# Editing a minibinder against a bacterial DUF433 domain-containing protein

The target is a DUF433 domain-containing protein from bacteria.

Target sequence: MNNSIVTIDPDIQSGIPVFTGTRVPIKSFFDYISTGESIETYLQDYPYVNKEQIYSLIAFLGNWFEKSTHTFLNENPA

Starting binder sequence: GPAEVRAEARELARRFRELAARLEERIAAGEVSPELVGQPEMGRIIANLLERNPEELRGFIPQYRRAAEEFEERLR

A model of the two together, with the target as the first chain:
């Protein structure tokens, strides 16, 4: 059972976070999506990244975004 | 069906883009912690995901809808 989607190892991409089992930085996924590319196009260009890892990252992103509204948005200094 | 999922995903994408724009206004006004300056970009990334991948994100729509609702309330 793979419980990790991200690996940080100083011998891999100088410690940049990568998809576990690959040398592909997770930032590459965010860069693709921010330019309007599809998940399908990303996976065609980065075939060593598996779809399960992408879906786990998507679930994490949604949870993180929701939680940040409770912590960061409302902590503006008076 | 598929058309309904695409329509829902597009509407939700519009909400996240609006949230990103509203948050940028708050950041520019100094009303948000500097640590949140990346949040508008994340909102637009979520919008792009929904718009370009509606069927693949079908199962995530309830989660993202809740996130949008929470953000909309916080930005009132």
């Amino acid at each position: 059972m793979n419980n990790s989607i991200v690996t940080i190892d100083p011998d891999i991409q100088s410690g940049i976070p990568v998809f576990t089992g690959t040398r592909v930085p997770i930032k590459s996924f965010f860069d693709y999506i921010s330019t309007g590319e599809s998940i399908e196009t990303y996976l065609q260009d980065y075939p060593y990244v598996n779809k399960e890892q992408i879906y786990s990252l998507i679930a994490f992103l949604g949870n993180w975004f929701e939680k940040s509204t409770h912590t960061f948005l409302n902590e503006n200094p008076a | 069906g598929p058309a309904e999922v695409r329509a829902e995903a597009r509407e939700l994408a519009r909400r996240f883009r609006e949230l990103a724009a509203r948050l940028e206004e708050r950041i520019a006004a100094g009303e948000v912690s500097p640590e949140l300056v990346g949040q508008p970009e994340m909102g637009r990334i979520i919008a792009n995901l929904l718009e370009r991948n509606p069927e693949e994100l079908r199962g995530f729509i309830p989660q993202y809808r809740r996130a949008a609702e929470e953000f909309e309330e916080r930005l009132r």

All structures and binding outcomes described here are predicted by computation, and none has been measured in an experiment.

## Round 1: G43R

The starting design is the first template, the design that edits are made on and compared with. G43R, in the binder's helix 2, is predicted to weaken binding greatly. Binder G43 only grazes target F65, and with arginine there the binder cannot be placed reliably. Glycine has no side chain, so a long, charged replacement may simply find no room. The template keeps G43.

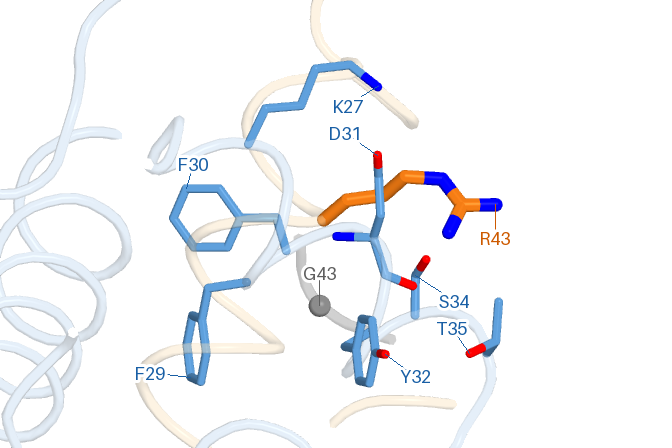
G43R laid onto the template's pose, with the old residue in gray, the new one in orange and target residues, including F30, D31 and S34, in blue. Each close-up shows one of several predicted models, with close polar atoms joined by dashes; the text counts only contacts that most of the models share.

## Round 2: Q63Y/A67F

With Q63Y/A67F in helix 3, predicted affinity falls steeply. In the template, binder Q63 hydrogen-bonds to the backbone of target A59 and lies against target G62, while binder A67 meets target E66. The variant has no dependable binding arrangement. Aromatic rings may be too bulky where the helices approach so closely, although the effects of the two edits cannot be separated. Both are dropped.

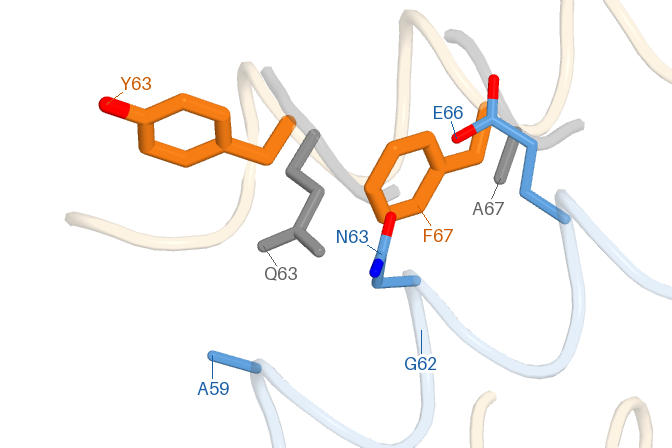
Q63Y/A67F with target A59, G62, N63 and E66.

## Round 3: Q39Y/L49Y

Q39Y/L49Y puts two tyrosines in helix 2, and the result is expected to be a much weaker binder. Binder Q39 normally rests on target W64 and F65 and hydrogen-bonds to target S68. Binder L49 sits among target I33, I39 and I58. After the edits, the binder's position is uncertain. A large ring with a polar hydroxyl plausibly suits that isoleucine cluster poorly, but either tyrosine could be responsible. The template is unchanged.

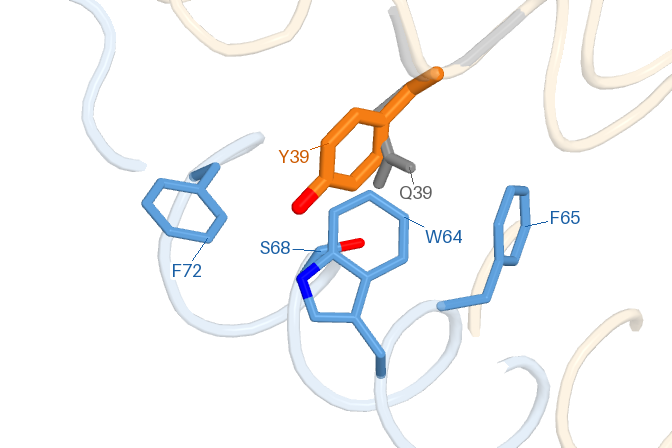
Q39Y laid onto the template's pose, with target W64, F65, S68 and F72.

## Round 4: Q39E/M42L

The modelled interface deteriorates with Q39E/M42L, both in helix 2. Binder L42 reaches target L61, W64 and F65, just as methionine does. Binder E39, however, only brushes target W64, giving up glutamine's contact with target F65 and its hydrogen bond to target S68. This suggests that a negative charge is unwelcome beside the aromatic rings, though leucine's branched shape may also contribute. Neither edit is kept.

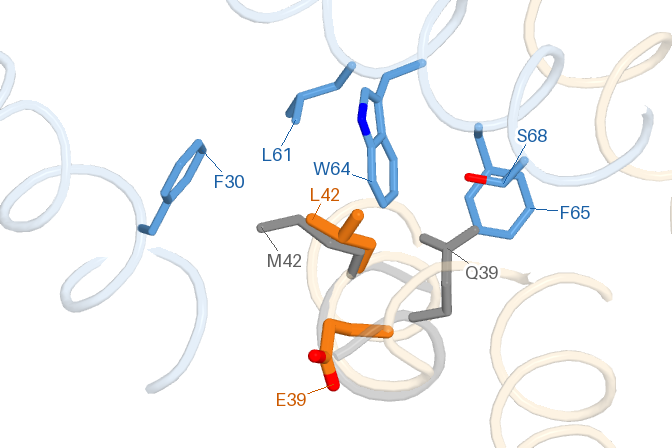
Q39E/M42L with target F30, L61, W64, F65 and S68.

## Round 5: F16L

F16L, in helix 1, is predicted to weaken binding. Both side chains touch target F65. Elsewhere, binder Q39 loses contact with target F65, while binder A67 gains it and binder E56 meets target Y55. These exchanges do not clearly explain the decline. The larger phenylalanine may fill the space beside the target's ring better, and it stays in the template.

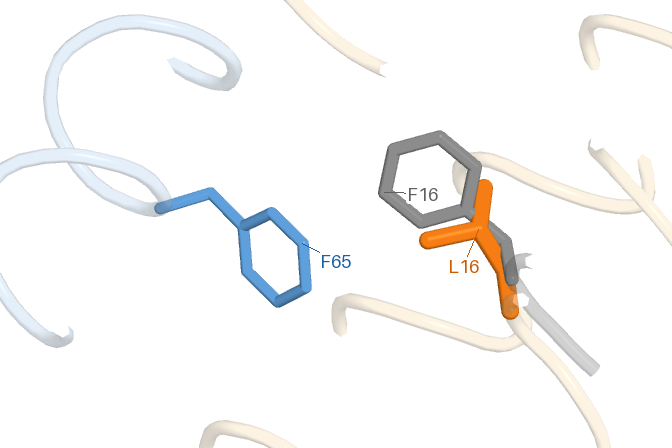
F16L with target F65.

## Round 6: N53T/A67Q

N53T/A67Q alters both the loop after helix 2 and helix 3, and predicted affinity falls sharply. Binder N53 lies against target S38 and I39, hydrogen-bonding to the latter's backbone, and binder A67 touches target E66. No trustworthy complex emerges for the variant. Threonine may be unable to reproduce the hydrogen bond, or glutamine may crowd the space that alanine occupies. The pair is discarded.

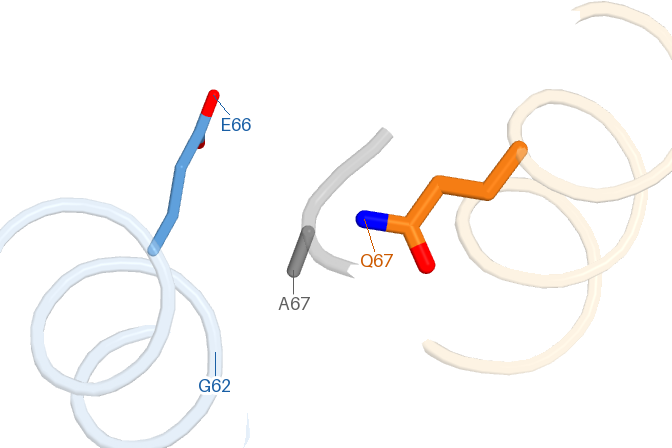
A67Q laid onto the template's pose, with target G62 and E66.

## Round 7: N48Y

With N48Y in helix 2, the modelled interface deteriorates greatly. Binder N48 touches target I33 and hydrogen-bonds to the backbone of target I33 and S34. Tyrosine spreads over target I33, S34 and G36 but forms neither bond. Because this edit comes alone, it suggests that a small amide matched to the target backbone is worth more here than broader surface contact. N48 is retained.

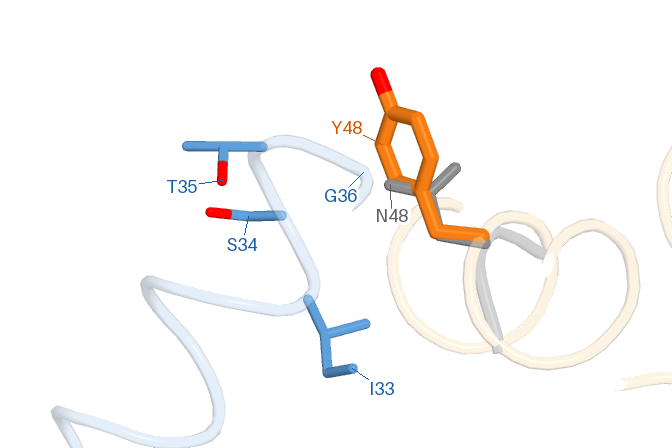
N48Y with target I33, S34, T35 and G36.

## Round 8: L36S/L49F

The helix 2 variant L36S/L49F is expected to be a far weaker binder. In the template, binder L36 leans on target F72, and binder L49 nestles among target I33, I39 and I58. The variant's placement is too uncertain to assign new contacts. Serine removes hydrophobic surface at one site and phenylalanine may overfill the other, so either could account for the loss. Both leucines stay.

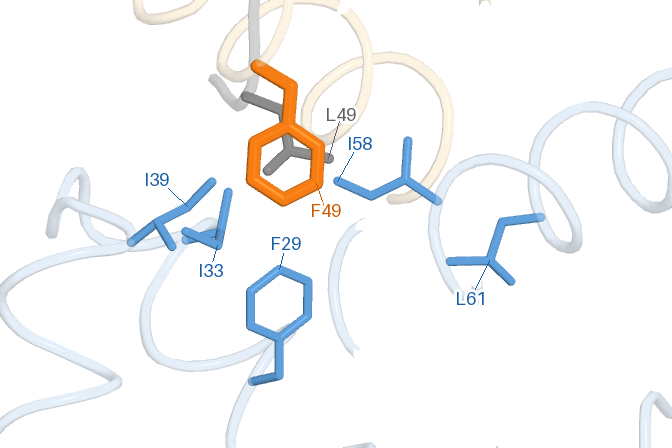
L49F with target F29, I33, I39, I58 and L61.

## Round 9: L19I/G38A

With L19I in helix 1 and G38A in helix 2, predicted affinity rises. Neither original residue has a consistent contact with the target. Binder I19 now reaches target F65, while binder A38 still has no steady partner. Isoleucine's different branching may fit the aromatic ring better, and alanine generally stabilizes a helix relative to glycine. Either effect could explain the gain, and both edits enter the template.

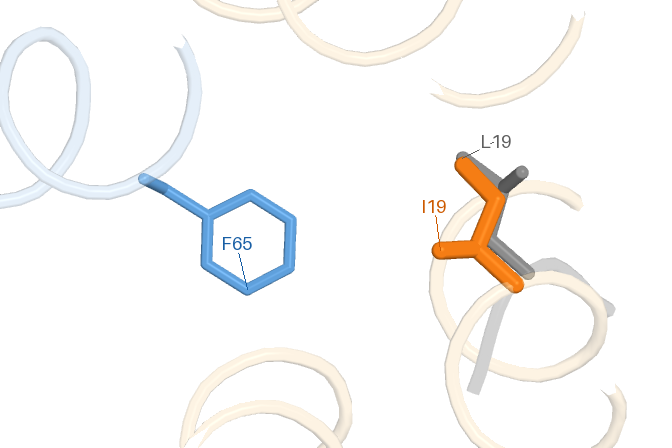
L19I with target F65.

## Round 10: E31Y/N53K

E31Y/N53K changes two loop residues and is predicted to weaken binding severely. Binder E31 has no lasting target contact, whereas binder N53 touches target S38 and I39 and bonds to the backbone of target I39. The edited binder finds no convincing position. As in round 6, a large loss accompanies the replacement of N53, which points to its short amide as useful, although neither round isolates it. The template stays as it is.

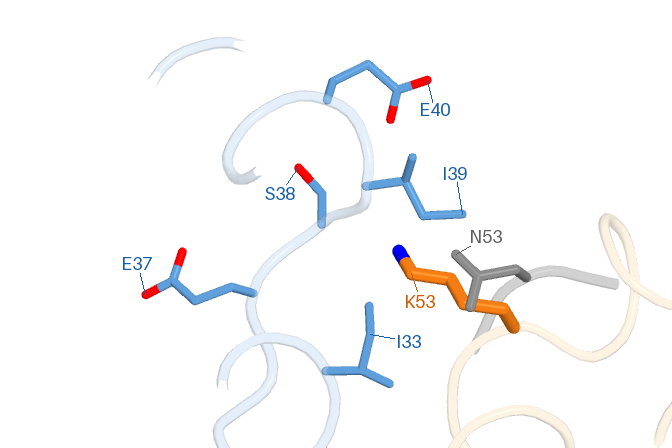
N53K with target I33, E37, S38, I39 and E40.

## Round 11: L23K/I46V

L23K in helix 1 and I46V in helix 2 make the modelled interface deteriorate badly. Binder I46 spans target L61 and F65, but the shorter valine reaches only F65. Binder F16 and Q39 also lose target F65, and binder L36 loses target S68, though binder R52 gains target S38. Binder position 23 has no steady target contact as either leucine or lysine, so any harm from the charge would probably be indirect, perhaps through the binder's own fold. Neither edit is carried forward.

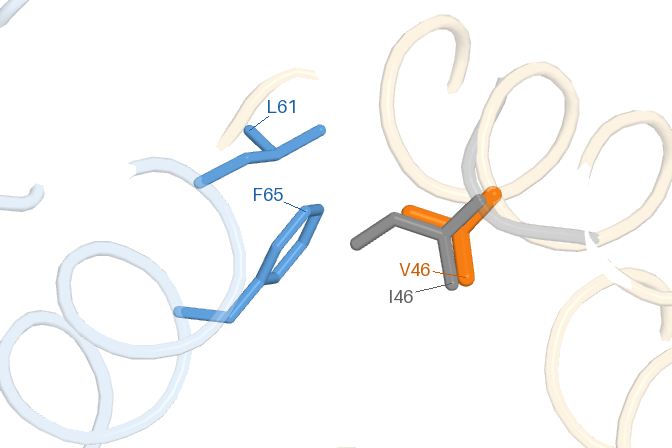
I46V with target L61 and F65.

## Round 12: Q39L/F71M

Q39L in helix 2, together with F71M in helix 3, is predicted to strengthen binding. Binder L39 gives up the hydrogen bond to target S68 but lies against target W64, F65 and S68. Binder M71 keeps phenylalanine's contacts with target F65 and T69 and adds target F72. Elsewhere, binder V32 meets target F72, binder L36 loses target S68, and binder E35 comes near the similarly charged target E75.

Leucine plausibly suits this aromatic patch by being nonpolar and moderate in size, unlike the glutamate and tyrosine tried earlier. Flexible methionine may also help, so the credit belongs to the pair, and both join the template.

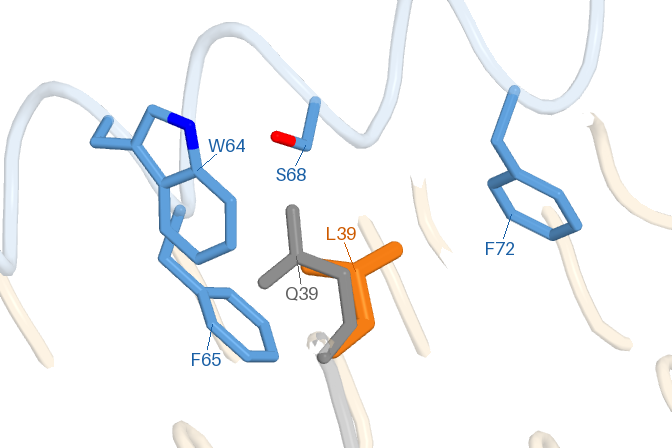
Q39L with target W64, F65, S68 and F72.

## Round 13: L49R

After L49R in helix 2, predicted affinity falls a long way. Binder L49 is surrounded in the template by target F29, I33, I39 and I58, all hydrophobic. With arginine, no reliable bound arrangement is found. The likely reason is the cost of burying a long, charged side chain where nothing can balance its charge. The template keeps leucine.

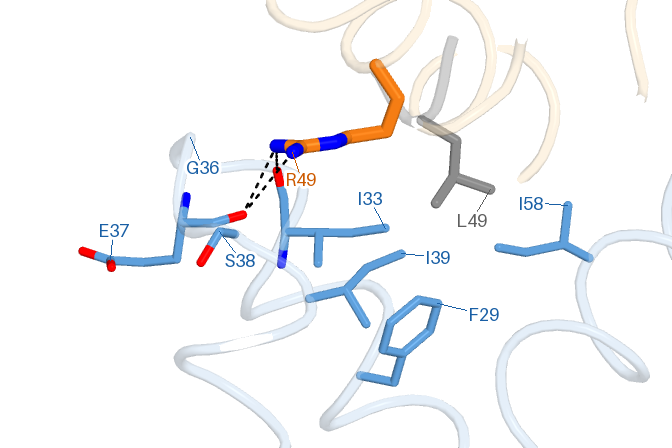
L49R with target residues including F29, I33, I39 and I58.

## Round 14: P40A

P40A, in helix 2, gives what is expected to be a stronger binder. Neither proline nor alanine makes steady contact with the target, so the effect appears indirect. Binder A38 now touches target W64, and binder Y64 gains a hydrogen bond to the backbone of target G62. Binder V32 loses target F72, and binder E35 is no longer close to target E75.

Proline restricts the backbone and lacks the amide hydrogen used in helical hydrogen bonds, so alanine may let helix 2 settle better against the target. P40A is carried forward.

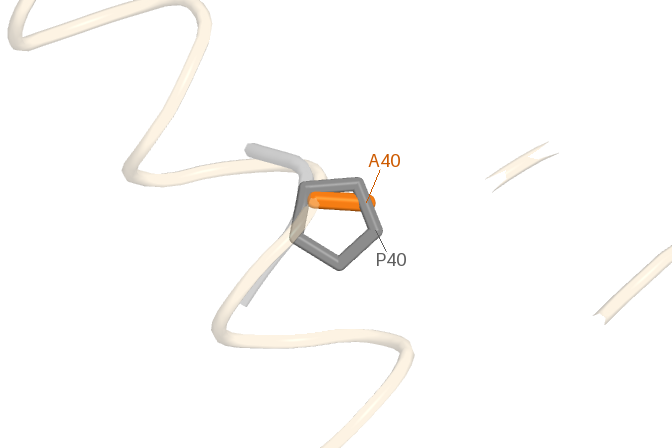
P40A, with no target residue near enough to be drawn.

## Round 15: R10E

R10E, in helix 1, leaves predicted affinity essentially unchanged. Neither side chain engages the target in a sustained way, which probably explains why even a reversal of charge matters so little. The template retains R10.

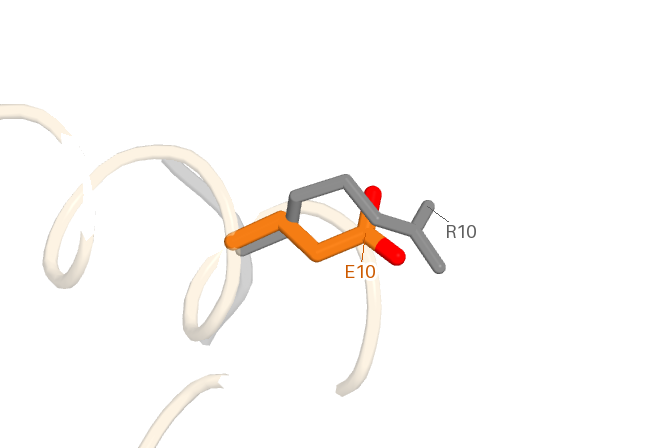
R10E, with no target residue close enough to appear.

## Round 16: I27L

With I27L in helix 1, the modelled interface holds about level. Binder position 27 has no regular target contact before or after this swap between similar hydrophobic residues. Binder M42 picks up target F30, without an evident benefit. The edit is not adopted.

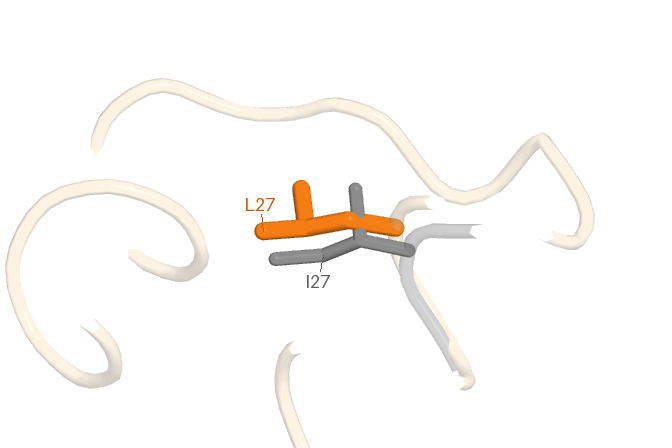
I27L, with no target residue within drawing range.

## Round 17: A67H

A67H, in helix 3, is predicted to weaken binding. Binder A67 only skims target F65 and E66. Histidine presses against target G62 and E66 and hydrogen-bonds to the backbone of G62. Meanwhile, binder Q63 loses both its contact with target G62 and its bond to the backbone of target A59. The larger side chain seems to make its contacts at a neighbor's expense, so alanine stays.

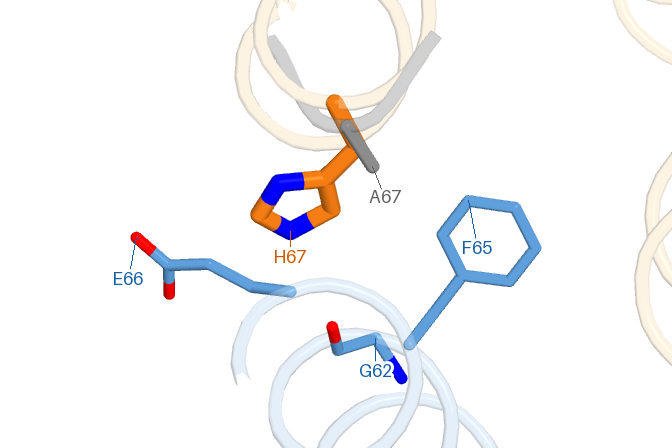
A67H with target G62, F65 and E66.

## The final design

The best design overall is the template from round 14, carrying L19I/G38A/Q39L/P40A/F71M. It is expected to be a much stronger binder than the starting design, and its interface is modelled with confidence.

Final binder sequence: GPAEVRAEARELARRFREIAARLEERIAAGEVSPELVALAEMGRIIANLLERNPEELRGFIPQYRRAAEEMEERLR

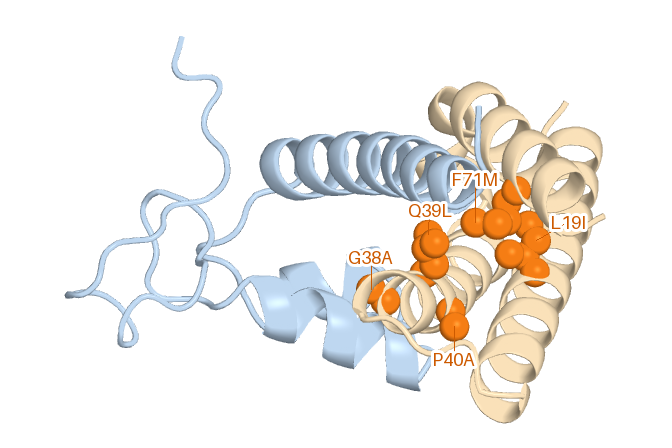
The whole final complex, with the target in pale blue, the binder in pale orange and the side chains that differ from the start as orange spheres.

## What this target wants from a binder

The predictions favor hydrophobic side chains over the patch formed by target L61, W64, F65 and F72. Binder F16, L36, A38, L39, M42, I46 and M71 cover it in the final design. Phenylalanine is preferred to leucine at binder position 16. Leucine at 39 and methionine at 71 are favored together, while the variants containing E39, Y39, S36 or V46 all lose predicted affinity, each alongside another edit.

At the cluster of target F29, I33, I39 and I58, the predictions favor leucine at binder position 49, with binder I45, L57 and F60 covering the adjoining surface. Arginine at 49 is strongly disfavored, and aromatic rings there are suspect, though tried only in pairs.

Around these patches, binder N48, R52, N53, Q63 and Y64 hydrogen-bond to the target backbone. The models favor preserving such bonds, most clearly through asparagine at 48, and keeping binder G43 and A67 small, since every variant that enlarges either fares worse. They also favor alanine over proline at binder position 40, and the L19I/G38A pair, perhaps for better helix geometry. Overall, the predictions reward modest nonpolar adjustments and discourage charge on the hydrophobic patches or bulk that displaces backbone hydrogen bonds.